Researcher: Which two sequences are we starting from?

Modeller: The target is an aspartyl protease family protein from Burkholderiales, possibly one domain of it: MSPFVGNPPRPYADVTLNPSRLGVPTHKCLVDTGADYLLLPGSAAAASGLSLARSVTLVVSTVGGGVSMQLLTAVAVKIEGYRINVDVLFDPTNKCPPLAGRGVLLPAFAIGMQSSDWHWT
The binder is a nanobody, and this starting sequence is the first working design: EVQLVESGGGLVQPGGSLRLSCTASGMLSNIQLMGWYRQAPGNQRELAATINNGGTTTYADSVKGRFTISRDKNTVYLQMNSLKPEDTAVYYCHLIILRGLYRLNSYWGQGTQVTVSS

Modelled complex:
Amino acid sequence: MSPFVGNPPRPYADVTLNPSRLGVPTHKCLVDTGADYLLLPGSAAAASGLSLARSVTLVVSTVGGGVSMQLLTAVAVKIEGYRINVDVLFDPTNKCPPLAGRGVLLPAFAIGMQSSDWHWT
Amino acid sequence: EVQLVESGGGLVQPGGSLRLSCTASGMLSNIQLMGWYRQAPGNQRELAATINNGGTTTYADSVKGRFTISRDKNTVYLQMNSLKPEDTAVYYCHLIILRGLYRLNSYWGQGTQVTVSS
Repeated sequence: MSPFVGNPPRPYADVTLNPSRLGVPTHKCLVDTGADYLLLPGSAAAASGLSLARSVTLVVSTVGGGVSMQLLTAVAVKIEGYRINVDVLFDPTNKCPPLAGRGVLLPAFAIGMQSSDWHWT
Repeated sequence: EVQLVESGGGLVQPGGSLRLSCTASGMLSNIQLMGWYRQAPGNQRELAATINNGGTTTYADSVKGRFTISRDKNTVYLQMNSLKPEDTAVYYCHLIILRGLYRLNSYWGQGTQVTVSS
């Protein structure tokens, strides 16, 4: 399914982390062109057999305190059938909605444009 | 918007040192991470070093012990010691800014060339 199907419902994209591993889940990610990162709940890393041992910790500052997020670089993902390597942010509180930002969308658009099926919303 | 200006690159002999700096300007509220990536010809851009807003640093294994990242407000530095020909690359300043709930944005400098050659 194209990440741009379903207007006016918010567009979604199917994203699979670590797609070469059998039995890994697919996440329905809200497309957010104002964001630059693929953002997933922290539980998605373990569910996909990914280790966060080499991740980079971000301390996301908000009013009243900070929340840690984990950045894992160059992760193999499948988005709407296209396989790419992208950076992924994980929210260890698992409260985030899954979000697909430009870092995962732009490489996928480049592949789709090569097929001459360019459609933008 | 956000502008990142790198400086300090150049040509240096093996075993030498360089200090890179990067100054961020523009709409800089809520910087969460600053750092350096590098890209050698024919390779993918790779993380070299980061520093988060809590002062925690992370280094790629290939530079650990030789490179030191530090931050002073909106300026990030990379001290590169014991340089090797394998460190030859364009070094890119990078930052991550929180722009809204779960909206994290990435910004890149134009790059500064580091060449380690006799």
Residue numbers simply count along each chain. All the structures and binding outcomes we discuss are computed predictions; none has been measured.

Researcher: What does the site look like?

Modeller: Much of it is greasy. Target strand residues V56, L58 and V60 lie under CDR1 and CDR2, and L39, M69, L71 and L89 add to the nonpolar surface. Beside them is a polar loop with D32, G34, A35, D36 and Y37; the D-T-G motif starting at D32 is the classic catalytic signature of aspartyl proteases. In the starting model, CDR3 covers that loop, with binder R103 forming a salt bridge to D32, while binder Y102 packs against L39, M69, C96 and P97.

Researcher: Start in CDR1. Could you be kind and say whether the binder attaches to the target better than before after Q32N and L33R?

Modeller: No, it is predicted to attach much less well, so the working design stays. Q32 hydrogen-bonds to the backbone of target V60 and S61, and L33 packs on V56 and L58. The model finds no dependable placement for either replacement. Arginine's charge probably suits that greasy pair poorly, but the two mutations can't be separated.

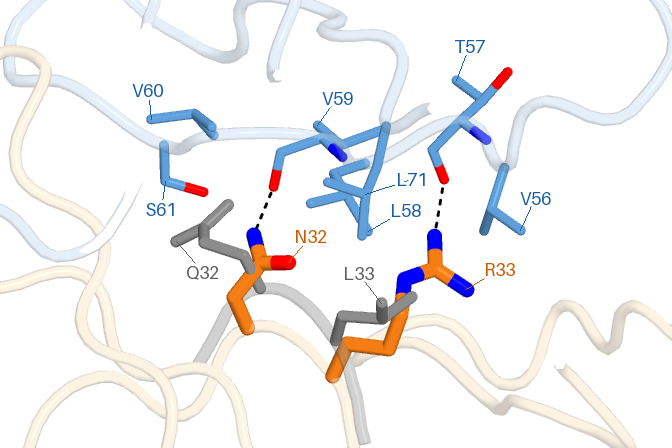
Q32N and L33R near target V56, L58, V60 and S61, with the old side chains in gray, the new ones in orange and the target's residues in blue. The close-ups each come from a single predicted structure, whose polar contacts are dashed; the text counts only contacts that most of the models share.

Researcher: Is binding to the target worse or better with L33F and Y102L, one in CDR1 and one in CDR3?

Modeller: Worse, by a wide margin in the prediction, and neither is kept. L33 covers target V56 and L58; Y102 rests on L39, M69, C96 and P97. The new side chains have no reliable modelled position, so their contacts can't explain the drop. Y102L does remove an aromatic ring, which may matter, yet L33F adds one.

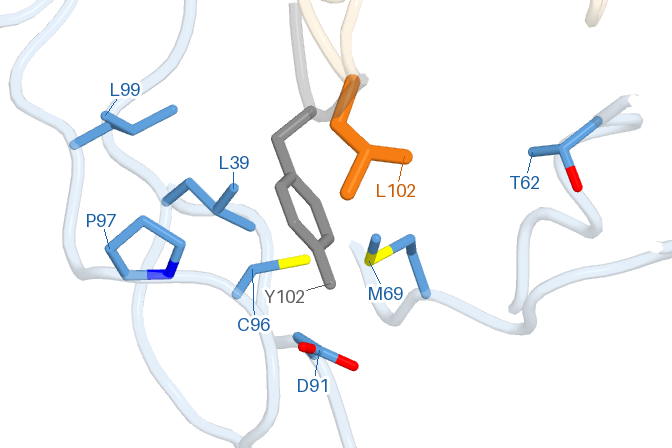
Y102L beside target L39, M69, C96 and P97.

Researcher: Does the variant with L33N and T50S, in CDR1 and CDR2, improve binding to the target?

Modeller: No, the model ranks it far worse, and the working design is unchanged. N33 still packs on target L58 but loses V56. S50 only grazes V56, which T50 had packed against, although binder L47 in the framework now reaches it. Both new side chains are smaller than the old ones, and asparagine is also more polar, so weaker greasy contact is a likely reason.

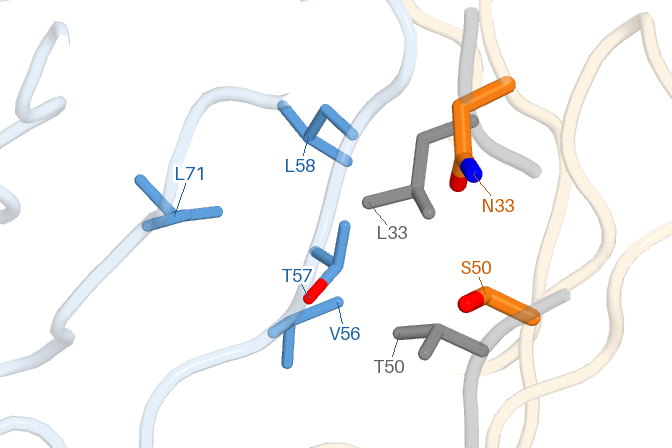
L33N and T50S near target V56 and L58.

Researcher: How's binding affected by L33H together with Y102F?

Modeller: Negatively, and strongly, according to the prediction; both are dropped. H33 keeps target L58, loses V56 and gains a hydrogen bond to the backbone of V59. F102 keeps L39, C96 and P97 but not M69. Elsewhere, T50 loses V56, and N52 and N53 lose their hydrogen bonds to the backbone of T57 and V59. One new polar contact probably doesn't repay those CDR2 losses.

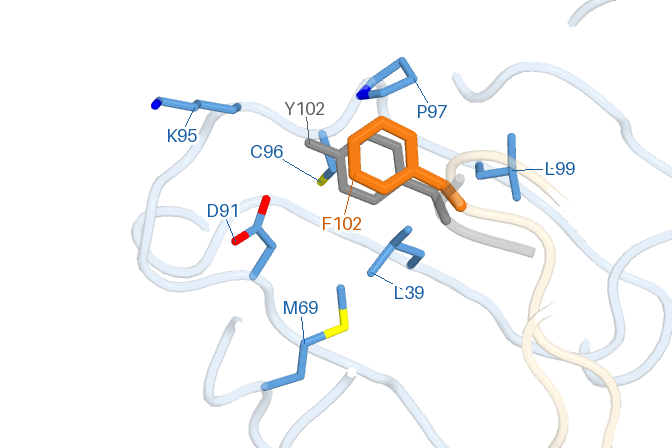
Y102F beside target L39, M69, C96 and P97.

Researcher: Now two in CDR2. Could you give me your best estimate of whether T50S and N52S strengthen, weaken or preserve binding to the target?

Modeller: They weaken it greatly, by this computed estimate, so the working design keeps T50 and N52. T50 packs on target V56, and N52 hydrogen-bonds to the backbone of T57. The model can't place either serine with any certainty. Both are smaller than what they replace, so lost reach is a reasonable guess, but no more than that.

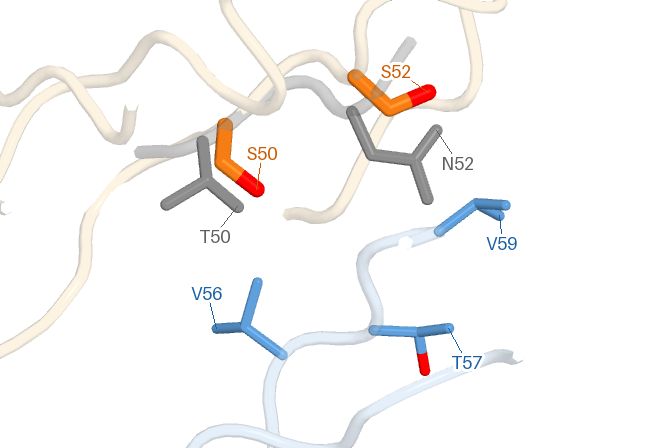
T50S and N52S near target V56 and T57.

Researcher: Would N53L in CDR2 with N105F in CDR3 be a step backward for this binder?

Modeller: Yes, predicted binding worsens a great deal, and neither mutation is carried forward. N53 hydrogen-bonds to the backbone of target V59. N105 does the same with the backbone of G34, and also bonds to and packs on D36. Neither new side chain has a trustworthy position. Phenylalanine's side chain can't hydrogen-bond as asparagine's does, which may hurt at 105, but the pair leaves the blame unassigned.

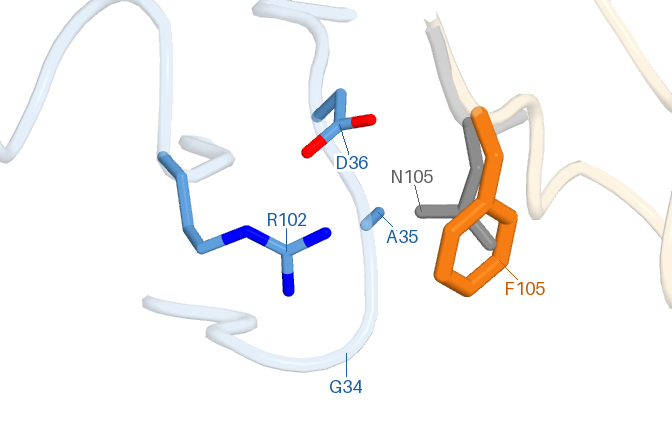
N105F near target G34, A35 and D36.

Researcher: After L33M and N52L, does the binder attach to the target better than before?

Modeller: No, much less well in the prediction, so L33 and N52 remain. L33 packs on target V56 and L58, while N52 hydrogen-bonds to the backbone of T57. The model is unsure where both replacements sit. Leucine can't make N52's side-chain hydrogen bond, a plausible cost, whereas methionine is nonpolar like leucine, so its part is unclear.

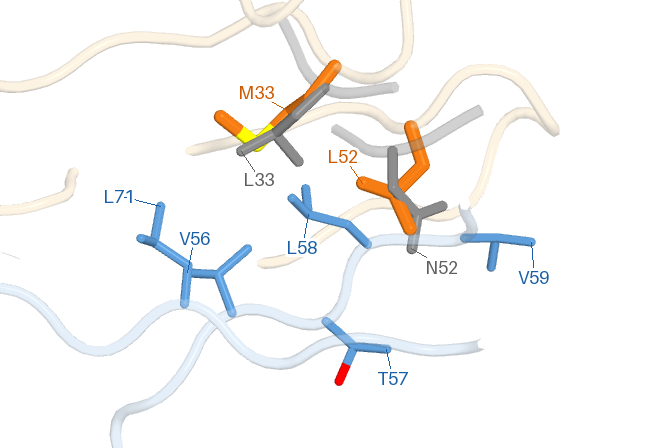
L33M and N52L near target V56, T57 and L58.

Researcher: Is binding worse or better with I96E and S106D, both in CDR3?

Modeller: Worse, and by a lot, as modelled; the working design doesn't change. I96 packs on target Y37 and L58. S106 makes a backbone hydrogen bond to D36, packs on D36 and Y37, and hydrogen-bonds to Y37. The variant has no reliable pose here. Both mutations add negative charge, one at a greasy contact and one beside acidic D36, so a poor match is likely.

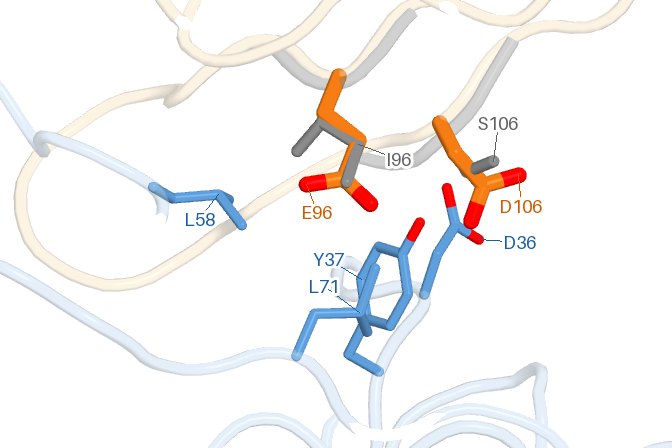
I96E and S106D, laid onto the earlier design's pose, near target D36, Y37 and L58.

Researcher: Does the variant with N30R in CDR1 and H94W in CDR3 improve binding to the target?

Modeller: Yes, the prediction is better, and both mutations join the working design. Residue 30 just grazes target S61 before and after. H94 hydrogen-bonds to Y37; W94 gives that up here and packs on L71 instead, while S106 loses its hydrogen bond to Y37. Tryptophan's large aromatic surface on a greasy residue may outweigh those losses, though the pair was tried only together.

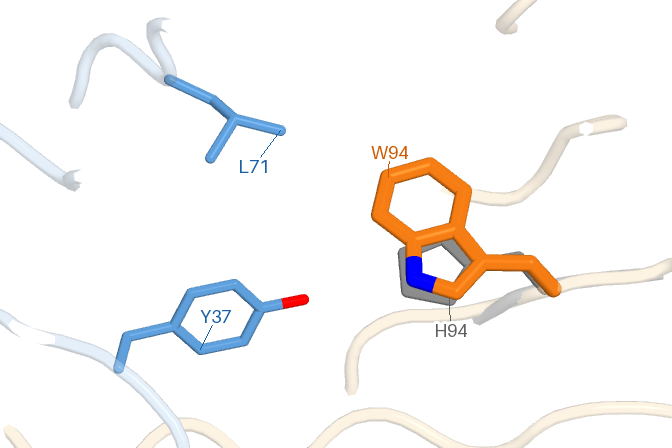
H94W near target Y37 and L71.

Researcher: How's binding affected by N53L and L104F, in CDR2 and CDR3?

Modeller: Positively, by prediction, and both are carried forward. L53 gives up N53's hydrogen bond to the backbone of target V59 and only skims V59 and S61. F104 keeps the backbone-to-backbone hydrogen bond with D36 and the packing on L89, and adds Y37, L58, V60 and M69. The larger aromatic side chain probably fills this greasy area better, but the gain belongs to the pair.

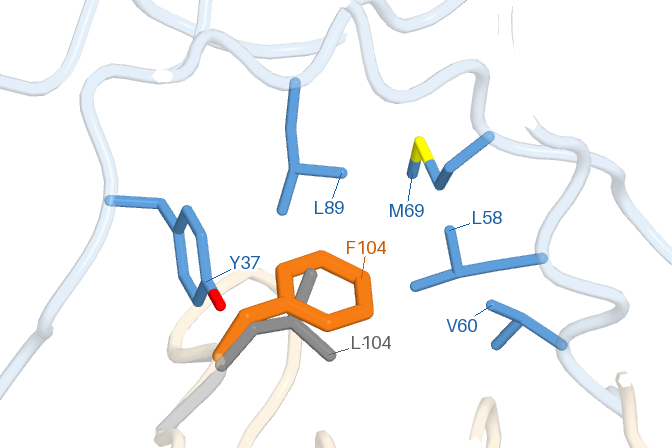
L104F among target Y37, L58, V60, M69 and L89.

Researcher: Your best estimate, then, for Y102D with F104L: does binding strengthen, weaken or hold?

Modeller: It weakens sharply, by this modelled estimate, and the working design keeps Y102 and F104. Y102 packs on target L39, M69, C96 and P97; F104 covers Y37, L58, V60, M69 and L89. Neither replacement can be placed dependably. An earlier working design already had L104, so D102's charge in a greasy area is the likelier problem, though this isn't isolated.

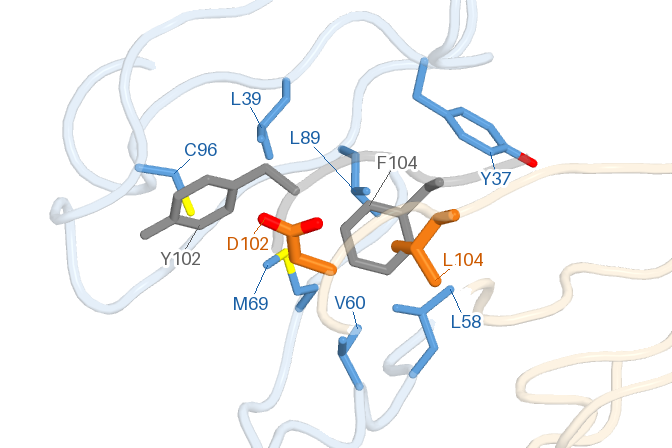
Y102D and F104L near target L39, L58, V60, M69 and L89.

Researcher: Would L33W and R103I, in CDR1 and CDR3, be a step backward?

Modeller: Yes, predicted binding is worse, so neither is kept. W33 still packs on target V56 and L58. I103 keeps A35 but loses G34 and the salt bridge to D32, since isoleucine has no charge. Q32 also loses L58, T50 loses V56, and N52 loses its hydrogen bond to the T57 backbone. The missing salt bridge is a plausible cause, but W33 may have disturbed its neighbors.

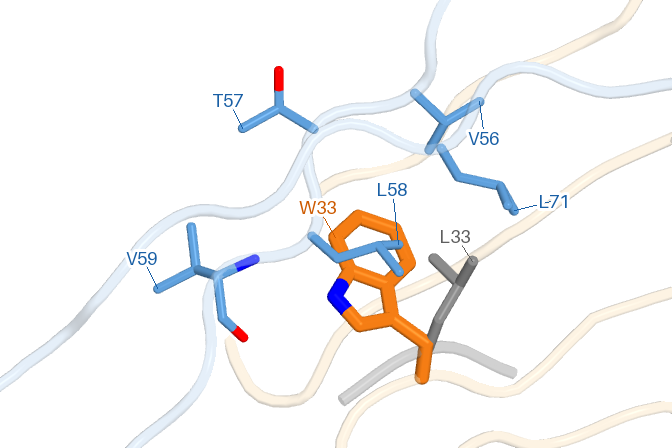
L33W near target V56, T57 and L58.

Researcher: What about R103F and N105Y in CDR3: does the binder attach better?

Modeller: No, less well in the prediction, and the working design stands. F103 packs on target D32 and A35 but loses the salt bridge to D32 and the contact with G34. Y105 keeps the hydrogen bond to the G34 backbone and packs on G34, A35 and D36, yet loses its hydrogen bond to D36. W94, which bonds to Y37 in the current working design, loses that too. Extra aromatic packing probably doesn't replace the polar contacts.

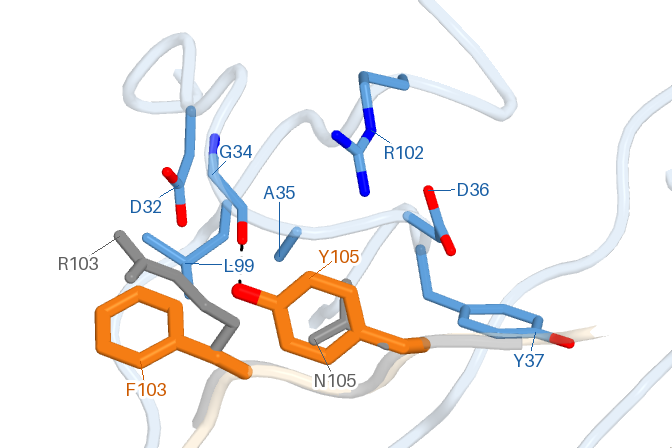
R103F and N105Y near target D32, G34, A35 and D36.

Researcher: Is binding worse or better with R30L in CDR1 and L98M in CDR3?

Modeller: Better, as predicted, and both enter the working design. R30 has a hydrogen bond to target S61, while L30 has no steady contact. L98 only skims V60; M98 packs on it, and Q32 now packs on V59. Methionine's longer nonpolar side chain may suit V60, but the variant doesn't show which mutation helps.

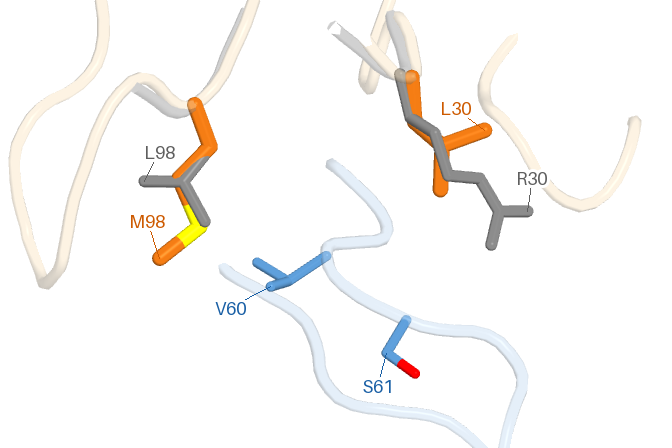
R30L and L98M near target V60 and S61.

Researcher: Does the variant with Q32F and S106K improve binding to the target?

Modeller: No, the model makes it far worse, and both are left out. F32 keeps target L58 and V60, swaps V59 for V67, and can't hydrogen-bond through its side chain. K106 keeps the backbone hydrogen bond to D36 and the packing on Y37, and adds a salt bridge to D87. However, binder Y37 loses its hydrogen bond to D87, T50 loses V56, and L53 loses V59. Those losses fit the direction, but don't fully explain the size.

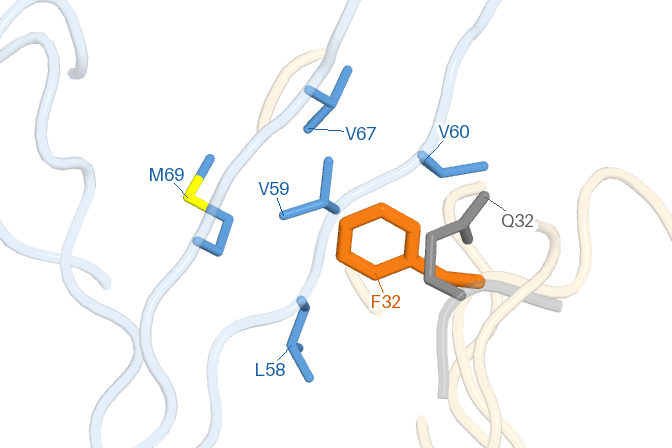
Q32F near target L58, V59, V60 and V67.

Researcher: And how's binding affected by L53I and M98W?

Modeller: Negatively, by prediction, so L53 and M98 stay. L53 packs on target V59 and T62; I53 keeps only V59. W98 still packs on V60, as M98 does, while Q32 and N52 both lose V59. Isoleucine's different shape may cost the T62 contact, but W98 could equally be behind the neighbors' losses.

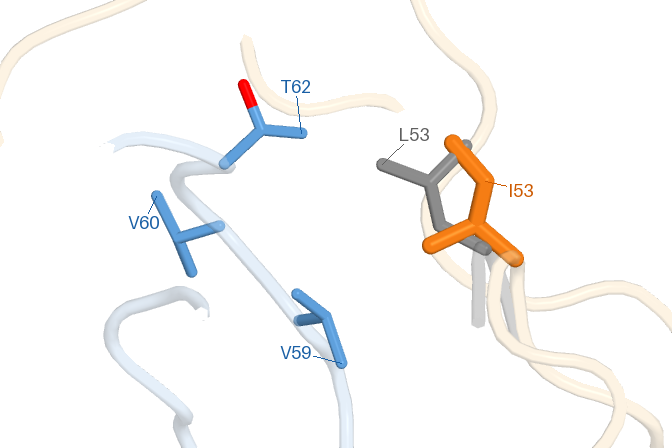
L53I near target V59, V60 and T62.

Researcher: So which design is best overall?

Modeller: The working design with N30L, H94W, N53L, L98M and L104F relative to the start. It is predicted to bind far better than the starting design: EVQLVESGGGLVQPGGSLRLSCTASGMLSLIQLMGWYRQAPGNQRELAATINLGGTTTYADSVKGRFTISRDKNTVYLQMNSLKPEDTAVYYCWLIIMRGLYRFNSYWGQGTQVTVSS

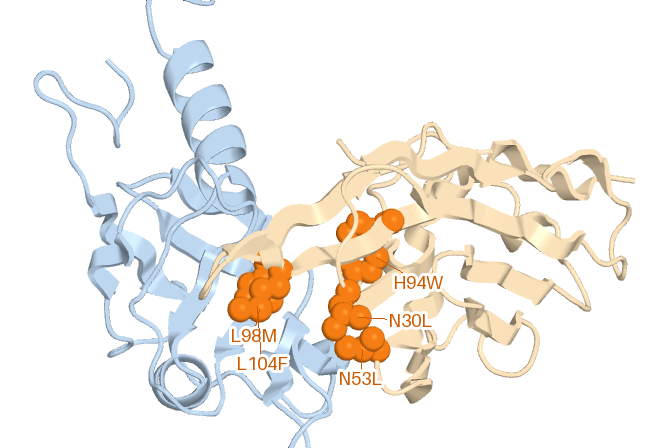
The whole final complex, with the target in pale blue, the binder in pale orange, and the side chains that differ from the start as orange spheres.

Researcher: What does this target want from a binder?

Modeller: The predictions favor nonpolar side chains over the greasy strands, with polar ones kept for the D32–Y37 loop and exposed backbone. F104 is central, covering target Y37, L58, V60, M69 and L89. W94 reaches L71 and Y37, I96 covers Y37 and L58, and M98 covers V60. At 102, tyrosine is favored on L39, M69, C96, P97 and L99; leucine, phenylalanine and aspartate all appear in weaker variants.

L33 is best left alone: arginine, asparagine, histidine, phenylalanine, methionine and tryptophan all came in losing pairs, so being nonpolar isn't enough to succeed there. T50 and N52 also look worth keeping, the first for V56 and the second for the T57 backbone and V59. Q32 lies along L58, V59 and V60, and neither asparagine nor phenylalanine replaced it successfully. L53 is context-dependent, since it appears in both a losing pair and an improving one.

On the loop, N105 should keep its polar side chain for D36 and the G34 backbone, and S106 its place beside D36 and Y37. Arginine is favored at 103, although the final model shows it packing on G34 and A35 without listing the earlier salt bridge to D32. Position 30 seems to matter little through direct contact. Above all, avoid acidic side chains at 96, 102 and 106, and don't count on one new contact, even a salt bridge, to pay for several lost ones. Every change was tested in a pair, so these are leanings rather than rules.